# Design review: a nanobody against a Marasmiineae NAD(P)-binding protein

Target, the NAD(P)-binding protein (possibly one domain of it): MSQESEYNRVILVTGSNTGIGFQLVRLLAAKGHTVYLAARRVDAGKEAQQKLKTEHGLEVKFVHLDLHDIKSIETAKDTIEKEEGRLDVLVNNAGMASSTDLDHPSNRSTSDSTT

Starting nanobody: QVQLVESGGGPVEAGGSLRLSCAASGRVSRNIVFAWFRQAPGKEREFLSVLVYSLNLSSIADSVKGRFTMSRDPAKITVYLQMNGLKPEDTAVYYCAAVGMIYNPSEDLSSSGVDWGQGTQVTVSS

Backbone model:
Amino acid sequence: MSQESEYNRVILVTGSNTGIGFQLVRLLAAKGHTVYLAARRVDAGKEAQQKLKTEHGLEVKFVHLDLHDIKSIETAKDTIEKEEGRLDVLVNNAGMASSTDLDHPSNRSTSDSTT
Amino acid sequence: QVQLVESGGGPVEAGGSLRLSCAASGRVSRNIVFAWFRQAPGKEREFLSVLVYSLNLSSIADSVKGRFTMSRDPAKITVYLQMNGLKPEDTAVYYCAAVGMIYNPSEDLSSSGVDWGQGTQVTVSS
């Protein structure tokens, strides 16, 4: 165990059923952090969660999160605070700053359901 | 916003090696996650690697595991993709991406996103 991983952190990664977010969730969960996988589509998020369990032996938590829906954002934050008592780290992988998706080679046309 | 500049691409013969660099500038901090992707003509963008900069913690895609490694410069906010045993199938535009890690995020869950570089061409001749 590394000295840096002695602290278990509660981490939320948005848009994490595919791409960068999925791999980051995998990496952080393997280090023993409590990681919330977030997805706009519940079925895609649950599928990603199951893939981590079956293919990598990793248990992560799931929260539905649509960054275009303020209520969804607040519900996700409230869920994590209620379950864990804190949120230590946010990685906003599906954030609004990527609103230039049309001009840059986004990771998938299906990513419009995760942004 | 973080500006990302990839470099180190170019032509290379099959079996050869290249090291790509991605330098971050602008509003940078060590609390950043980097990733490498590539996109071959007519294909969808493919994930290659991710690195949590502050922790020097990385993962590489199974498709390139054993040939590609990701690393960082501990002094500058810069990451590398070392590519060995290159094949014509590795020909693509290689993109760097970055996203911030926000510690103790009490204020705003919706404020950031992924920044992308413009890409660097790698062309592997047989």

The site was largely hydrophobic. The binder's framework, CDR1 and CDR2 covered a target helix bearing Ile20, Gln23, Leu24, Leu27 and Lys31, while CDR3 ran along the target's Asp88 to Asn93 stretch, hydrogen bonding to an exposed strand edge. Numbering is sequential along each chain and follows no antibody scheme. All structures and binding outcomes here were computed, not measured.

## CDR2 and the far end of CDR3

Round 1 applied Leu57Arg/Ser111Pro to the starting design, the initial reference. Leu57 had rested against target Leu27 and Lys31, and Ser111 had grazed target Asn92. Predicted binding was greatly reduced, and no reliable pose emerged. Arginine may have been repelled by Lys31, or proline may have distorted CDR3.

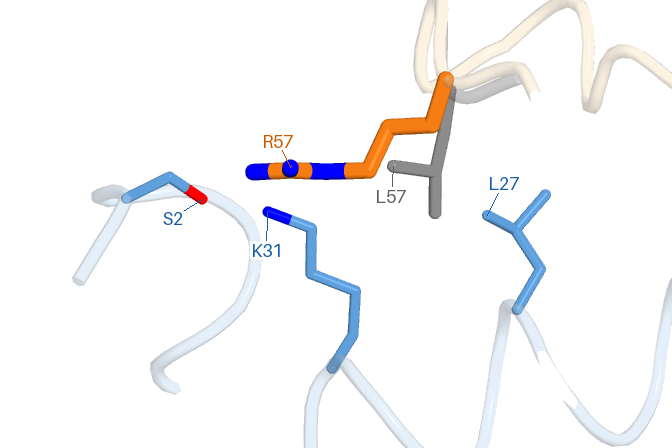
Leu57Arg on the reference pose, with the old side chain gray, the new one orange, and target Leu27 and Lys31 blue. Only one of the repeated predictions is pictured each time, with dashes for its possible hydrogen bonds; some don't hold up in repeat predictions, and the text doesn't count them.

In round 2, Leu55Arg/Ser58Val replaced a leucine with no lasting contact and a serine that skimmed target Leu27. Predicted binding was essentially unchanged. Arg55 sat near the like-charged target Arg9 without evident net cost, and binder Ser59 took over from Leu57 against Leu27. The reference stayed.

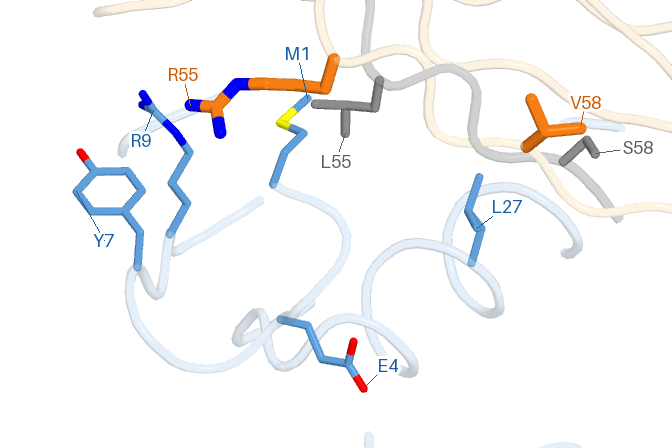
Leu55Arg/Ser58Val with target Tyr7, Arg9 and Leu27.

Ser59Val/Ser110Gly/Ser112Met followed in round 3. Ser59 and Ser110 had made only glancing contacts, whereas Ser112 had a backbone hydrogen bond to target Asn92. The variant scored below the reference. Val59 settled on target Leu27, but the binder shifted and the Ser112 bond disappeared, perhaps outweighing that gain.

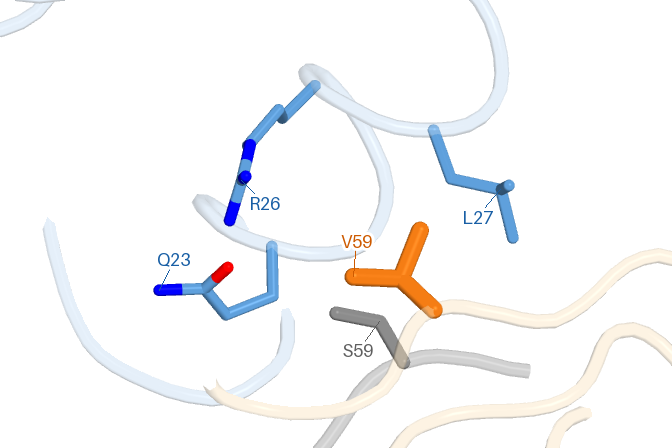
Ser59Val with target Gln23, Arg26 and Leu27.

## The strand edge and its flanks

Round 4 tested Ile102Val/Asn104Asp/Ser110Ile. Ile102 and Asn104 had paired backbones with target Leu90 and Asp88, and Ser110 had brushed target Ile73, Asn92 and Met96. These replacements were predicted to destabilize the complex severely. The pose moved and both pairings broke, possibly because Asp104 brought negative charge toward Asp88.

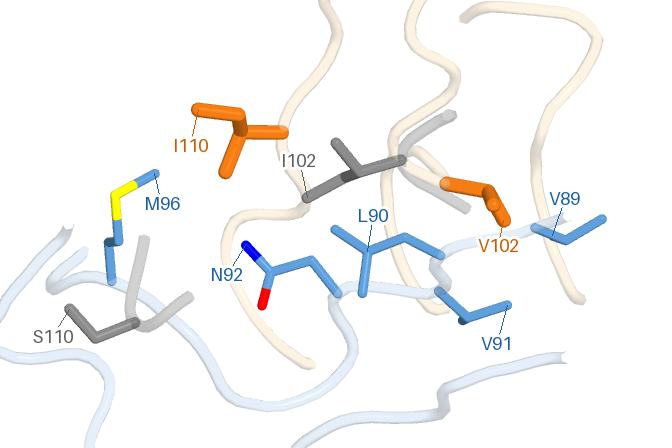
Ile102Val/Ser110Ile with target Val89, Leu90 and Asn92, the reference overlaid on the variant's pose.

Round 5, Ser58Val/Ser59Thr/Val114Glu, altered two serines near target Leu27 and a valine lying against target Asn93. Predicted binding was reduced. Thr59 reached Leu27, but Glu114 scarcely met Asn93 or target Ile20, a nonpolar neighbor that probably suited a carboxylate poorly.

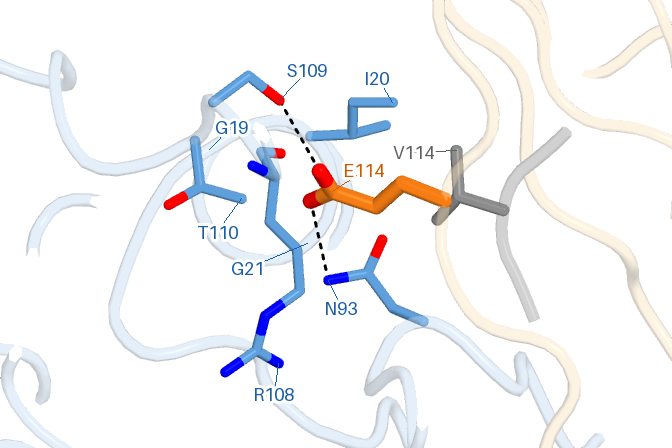
Val114Glu with target Gly19, Ile20 and Asn93.

Round 6 introduced Tyr103Arg/Asn104Lys/Ser110Glu. Tyr103 had leaned on target Arg9 and Val89, Asn104 had bonded to target Asp88, and Ser110 had been peripheral. This design fell below the reference. Arg103 faced the positive Arg9, and neither Lys104 nor Glu110 held a contact, so repulsion and lost pairing were both plausible causes.

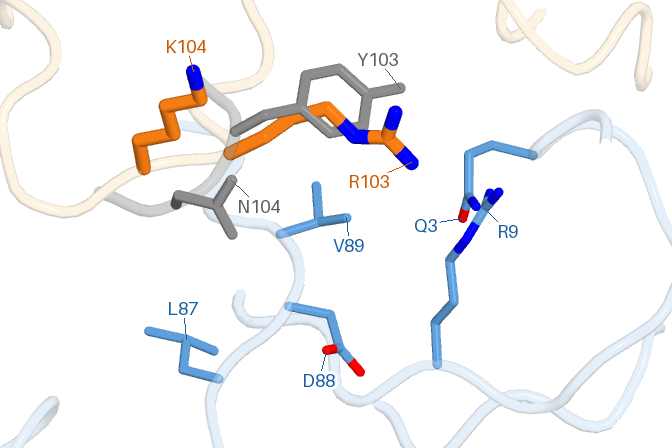
Tyr103Arg/Asn104Lys with target Arg9, Asp88 and Val89.

In round 7, Ser58Tyr/Ile102Glu/Tyr103Phe changed the serine near target Leu27, the isoleucine on target Leu90 and the tyrosine on target Arg9 and Val89. Predicted binding improved, and this became the reference. Glu102 kept the backbone bond without the side-chain packing, Phe103 stayed on Val89, Tyr58 remained marginal, and binder Val99 gained target Asn93. The backbone seemed to matter most at 102, although no single replacement could be credited.

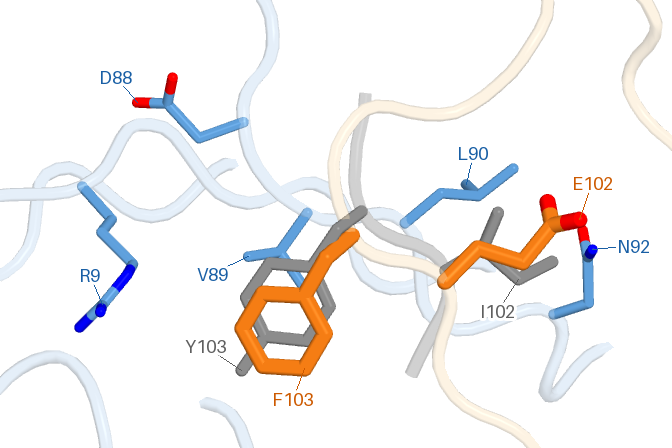
Ile102Glu/Tyr103Phe with target Arg9, Val89 and Leu90.

## Both ends of the paired strand, and CDR2

Round 8 made Ser59Gln/Pro105Ser. Ser59 had just reached target Leu27, while Pro105 had nestled against target Leu87 through Leu90. The variant scored far below the reference. Gln59 met target Arg26, but the binder moved and Ser105 only grazed target Lys77. Losing proline's rigid, nonpolar ring was the likelier cause.

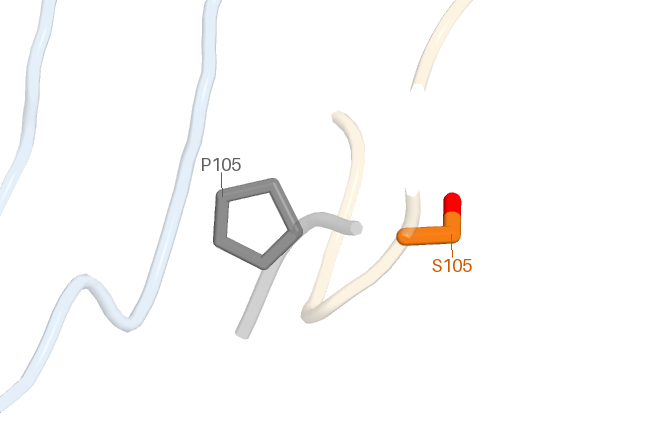
Pro105Ser, with the reference overlaid on the variant's pose.

Tyr53Phe/Gly100Arg, in round 9, replaced a tyrosine without a stable contact and a glycine loosely adjoining target Leu90 to Asn92. The pair was predicted to stabilize the complex and was carried forward. Arg100 paired its backbone with Asn92, binder Val99 gained target Ile20, and Phe53 remained uninvolved. A residue less flexible than glycine may have helped extend the pairing.

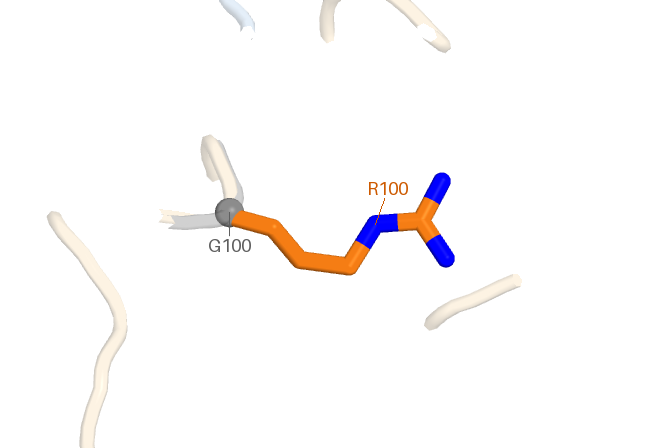
Gly100Arg in close-up.

Round 10 tried Ser59Glu/Pro105Ile/Ser112Thr, exchanging the proline on target Leu87 through Leu90 and serines lightly touching target Leu27 and Asn92. Predicted binding dropped sharply. All three new residues found contacts, Ile105 with target Lys77, Leu87 and Leu90, yet the pose changed and binder Asn104 lost its bond to target Asp88. Local packing apparently could not compensate.

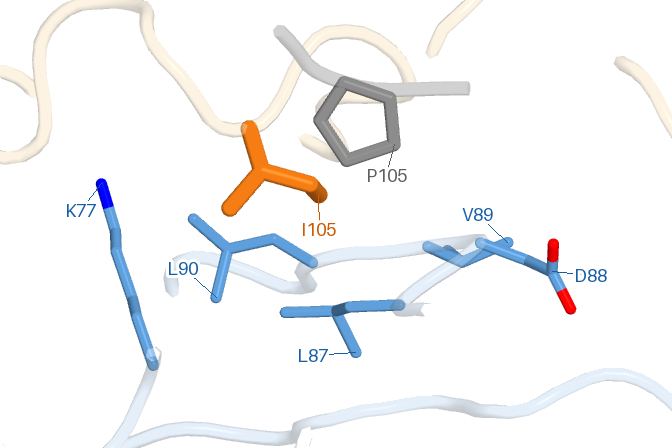
Pro105Ile with target Lys77, Leu87 and Leu90.

Round 11 combined Leu57Phe/Asn104Asp/Pro105Tyr, at positions that had engaged target Leu27 and Lys31, Asp88, and Leu87 through Leu90, respectively. It scored far below the reference. Phe57 added target Leu28, but in the altered pose Asp104 was unpaired and Tyr105 retained only Leu87, suggesting that this end of the strand had loosened.

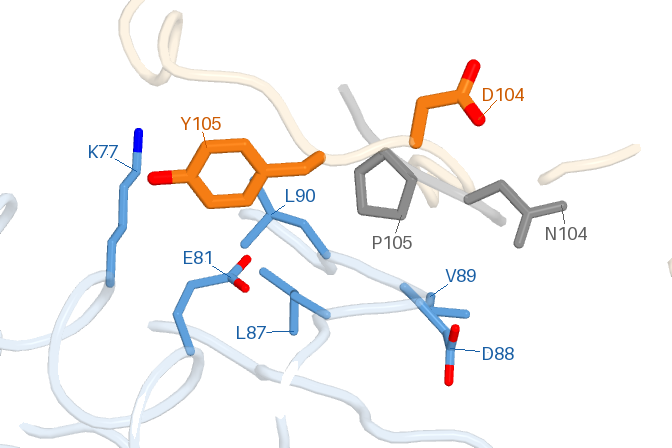
Asn104Asp/Pro105Tyr with target Leu87, Asp88 and Leu90.

In round 12, Pro105Asn/Ser111Phe replaced the same proline and a serine bordering target Leu67 and Ala94 to Met96. Strong destabilization was predicted. Neither new residue held the target, the pose shifted, and binder Gly113 lost its backbone bond to target Ala94. Either replacement could have displaced the loop.

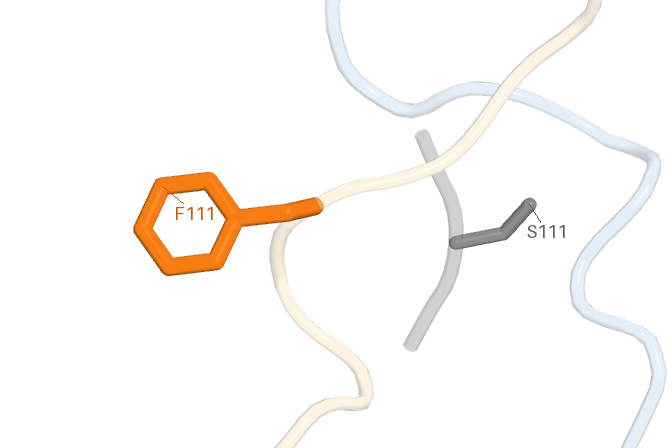
Ser111Phe, with the reference overlaid on the variant's pose.

## The helix face and the surface around target Ile73

Round 13 was Val50Arg/Ser110Ala. Val50 had sat against target Gln23, and Ser110 had skimmed target Leu67 and Asn92. Predicted binding was greatly reduced. With no dependable pose, the cause was uncertain, though a long, charged arginine probably fitted badly against the mostly nonpolar helix face.

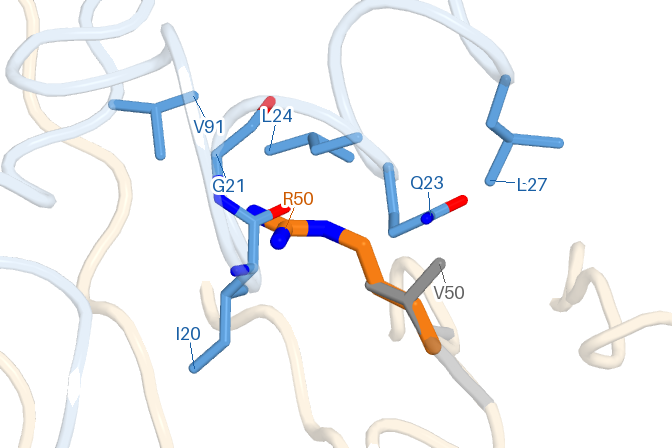
Val50Arg on the reference pose, with target Ile20, Gln23 and Leu24.

Leu57Met/Pro105Phe, in round 14, revisited the leucine on target Leu27 and Lys31 and the proline on target Leu87 through Leu90. The result scored below the reference. Met57 preserved its partners, and Phe105 reached target Leu12, Ile73, Lys77 and Leu87. However, the binder moved, separating its Arg100 from target Asn92 and its Met101 from target Val91. The larger ring may have been accommodated at the strand's expense.

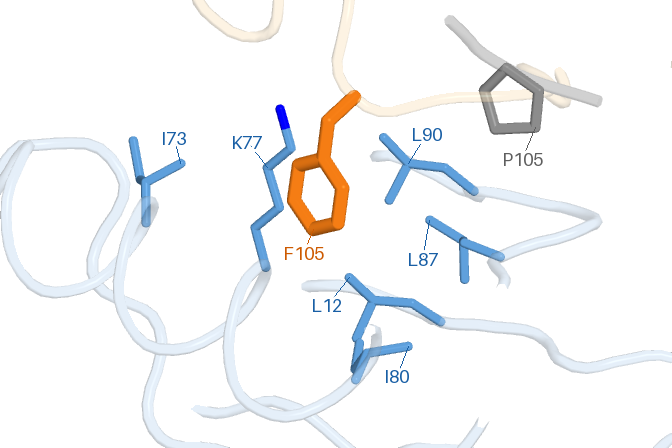
Pro105Phe with target Leu12, Ile73 and Leu87, the reference overlaid on the variant's pose.

Round 15 introduced Asp108Pro/Leu109Pro. Asp108 had lacked a lasting contact, and Leu109 had lain on target Ile73 and Leu90. Predicted binding improved, making this the reference. In an adjusted pose, Pro109 kept both partners and added target Thr14 and Leu65, while Pro108 touched only lightly. The prolines may have stiffened the loop in a complementary shape, but their contributions were not separated.

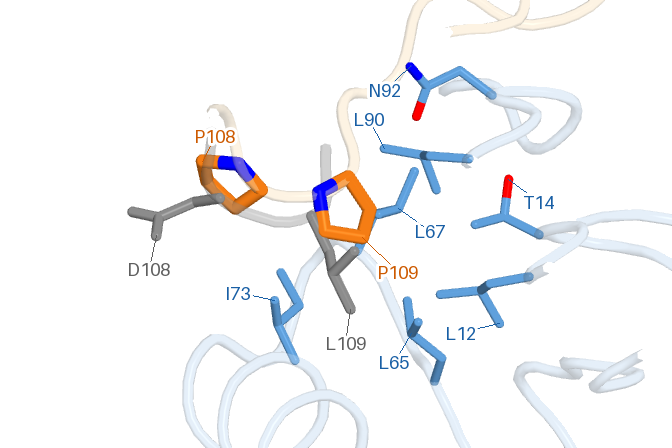
Asp108Pro/Leu109Pro with target Thr14, Leu65, Ile73 and Leu90.

Round 16 tested Leu57Thr/Ser111Thr, where Leu57 had contacted target Lys31 and Ser111 target Gly95 and Met96. Predicted binding was about level, and the reference was retained. Thr57 hydrogen bonded to Lys31 and Thr111 met target Leu67 and Met96, while binder Pro109 lost target Ile73. These exchanges seemingly balanced.

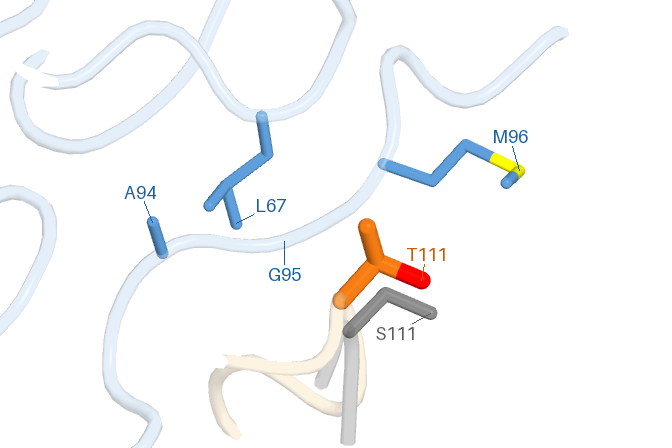
Ser111Thr with target Leu67, Gly95 and Met96.

In round 17, Arg100Tyr/Pro105Phe/Pro108Val replaced the arginine bonded to target Asn92, the proline on target Leu87 and Leu90, and the proline near target Ile73. The set was predicted to destabilize the complex greatly. No new residue made firm contact, and backbone bonds from binder 100 to Asn92 and Gly113 to target Ala94 vanished. Removing two prolines may have relaxed the loop's shape.

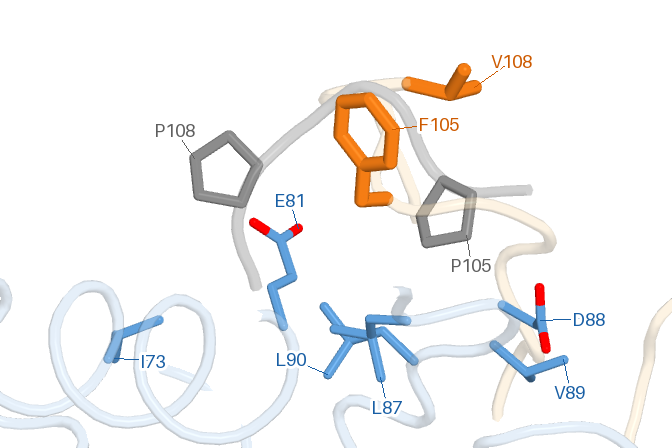
Pro105Phe/Pro108Val with target Ile73, Leu87 and Leu90.

Round 18 made Leu57Trp/Pro108Ile, enlarging the leucine on target Lys31 and the proline brushing target Ile73 and Leu90. Predicted binding was reduced. Trp57 spread over target Leu28, Lys31 and His33, and Ile108 reached target Leu12, Ile73 and Lys77. Binder Pro109, perhaps displaced by its neighbor, lost target Thr14 and Ile73.

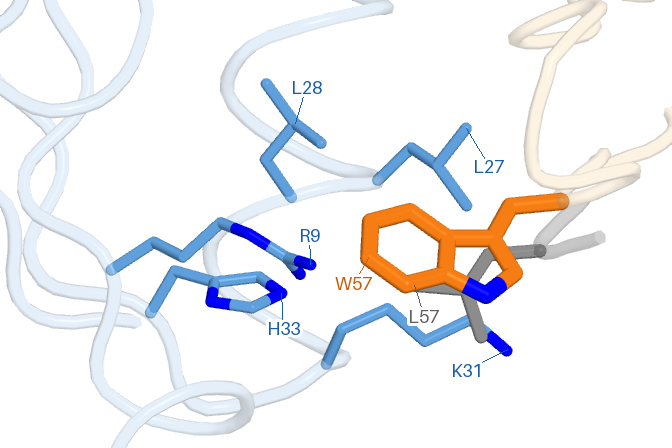
Leu57Trp with target Leu28, Lys31 and His33.

## The whole interface

The best design came from round 15 and scored far above the start. It carried Tyr53Phe/Ser58Tyr/Gly100Arg/Ile102Glu/Tyr103Phe/Asp108Pro/Leu109Pro, and its interface was predicted with confidence.

Final nanobody: QVQLVESGGGPVEAGGSLRLSCAASGRVSRNIVFAWFRQAPGKEREFLSVLVFSLNLYSIADSVKGRFTMSRDPAKITVYLQMNGLKPEDTAVYYCAAVRMEFNPSEPPSSSGVDWGQGTQVTVSS

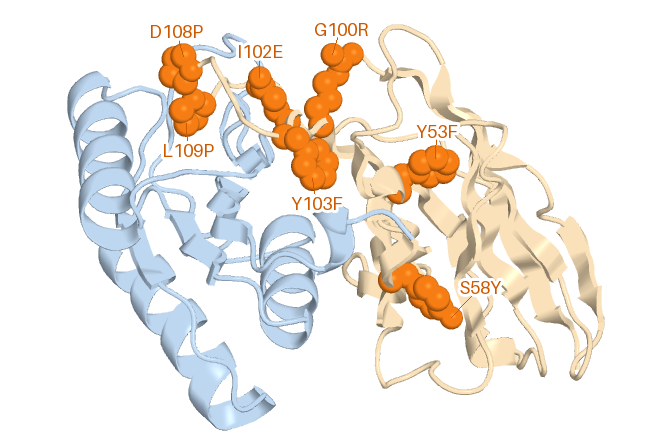
The final complex, with the target pale blue, the binder pale orange, and side chains differing from the start as orange spheres.

The predictions favored a CDR3 whose backbone followed the target strand, with binder positions 100, 102 and 104 bonded to target Asn92, Leu90 and Asp88, and Gly113 to target Asn92 and Ala94. Nonpolar Met101 and Phe103 covered target Val89 and its neighbors, while prolines at 105 and 109 flanked target Leu90. On the helix, the binder's hydrophobic Val33, Ala35, Phe37, Phe47, Val50, Val99, Val114 and Trp116 covered target Ile20, Gln23 and Leu24, though most were never varied.

The predictions also favored keeping Asn104 and Pro105, since every variant replacing either scored lower, albeit always with other replacements. With the same caveat, they argued against charge at binder positions 50, 57, 103 and 114, and against larger side chains that gained contacts while disturbing CDR3's existing ones.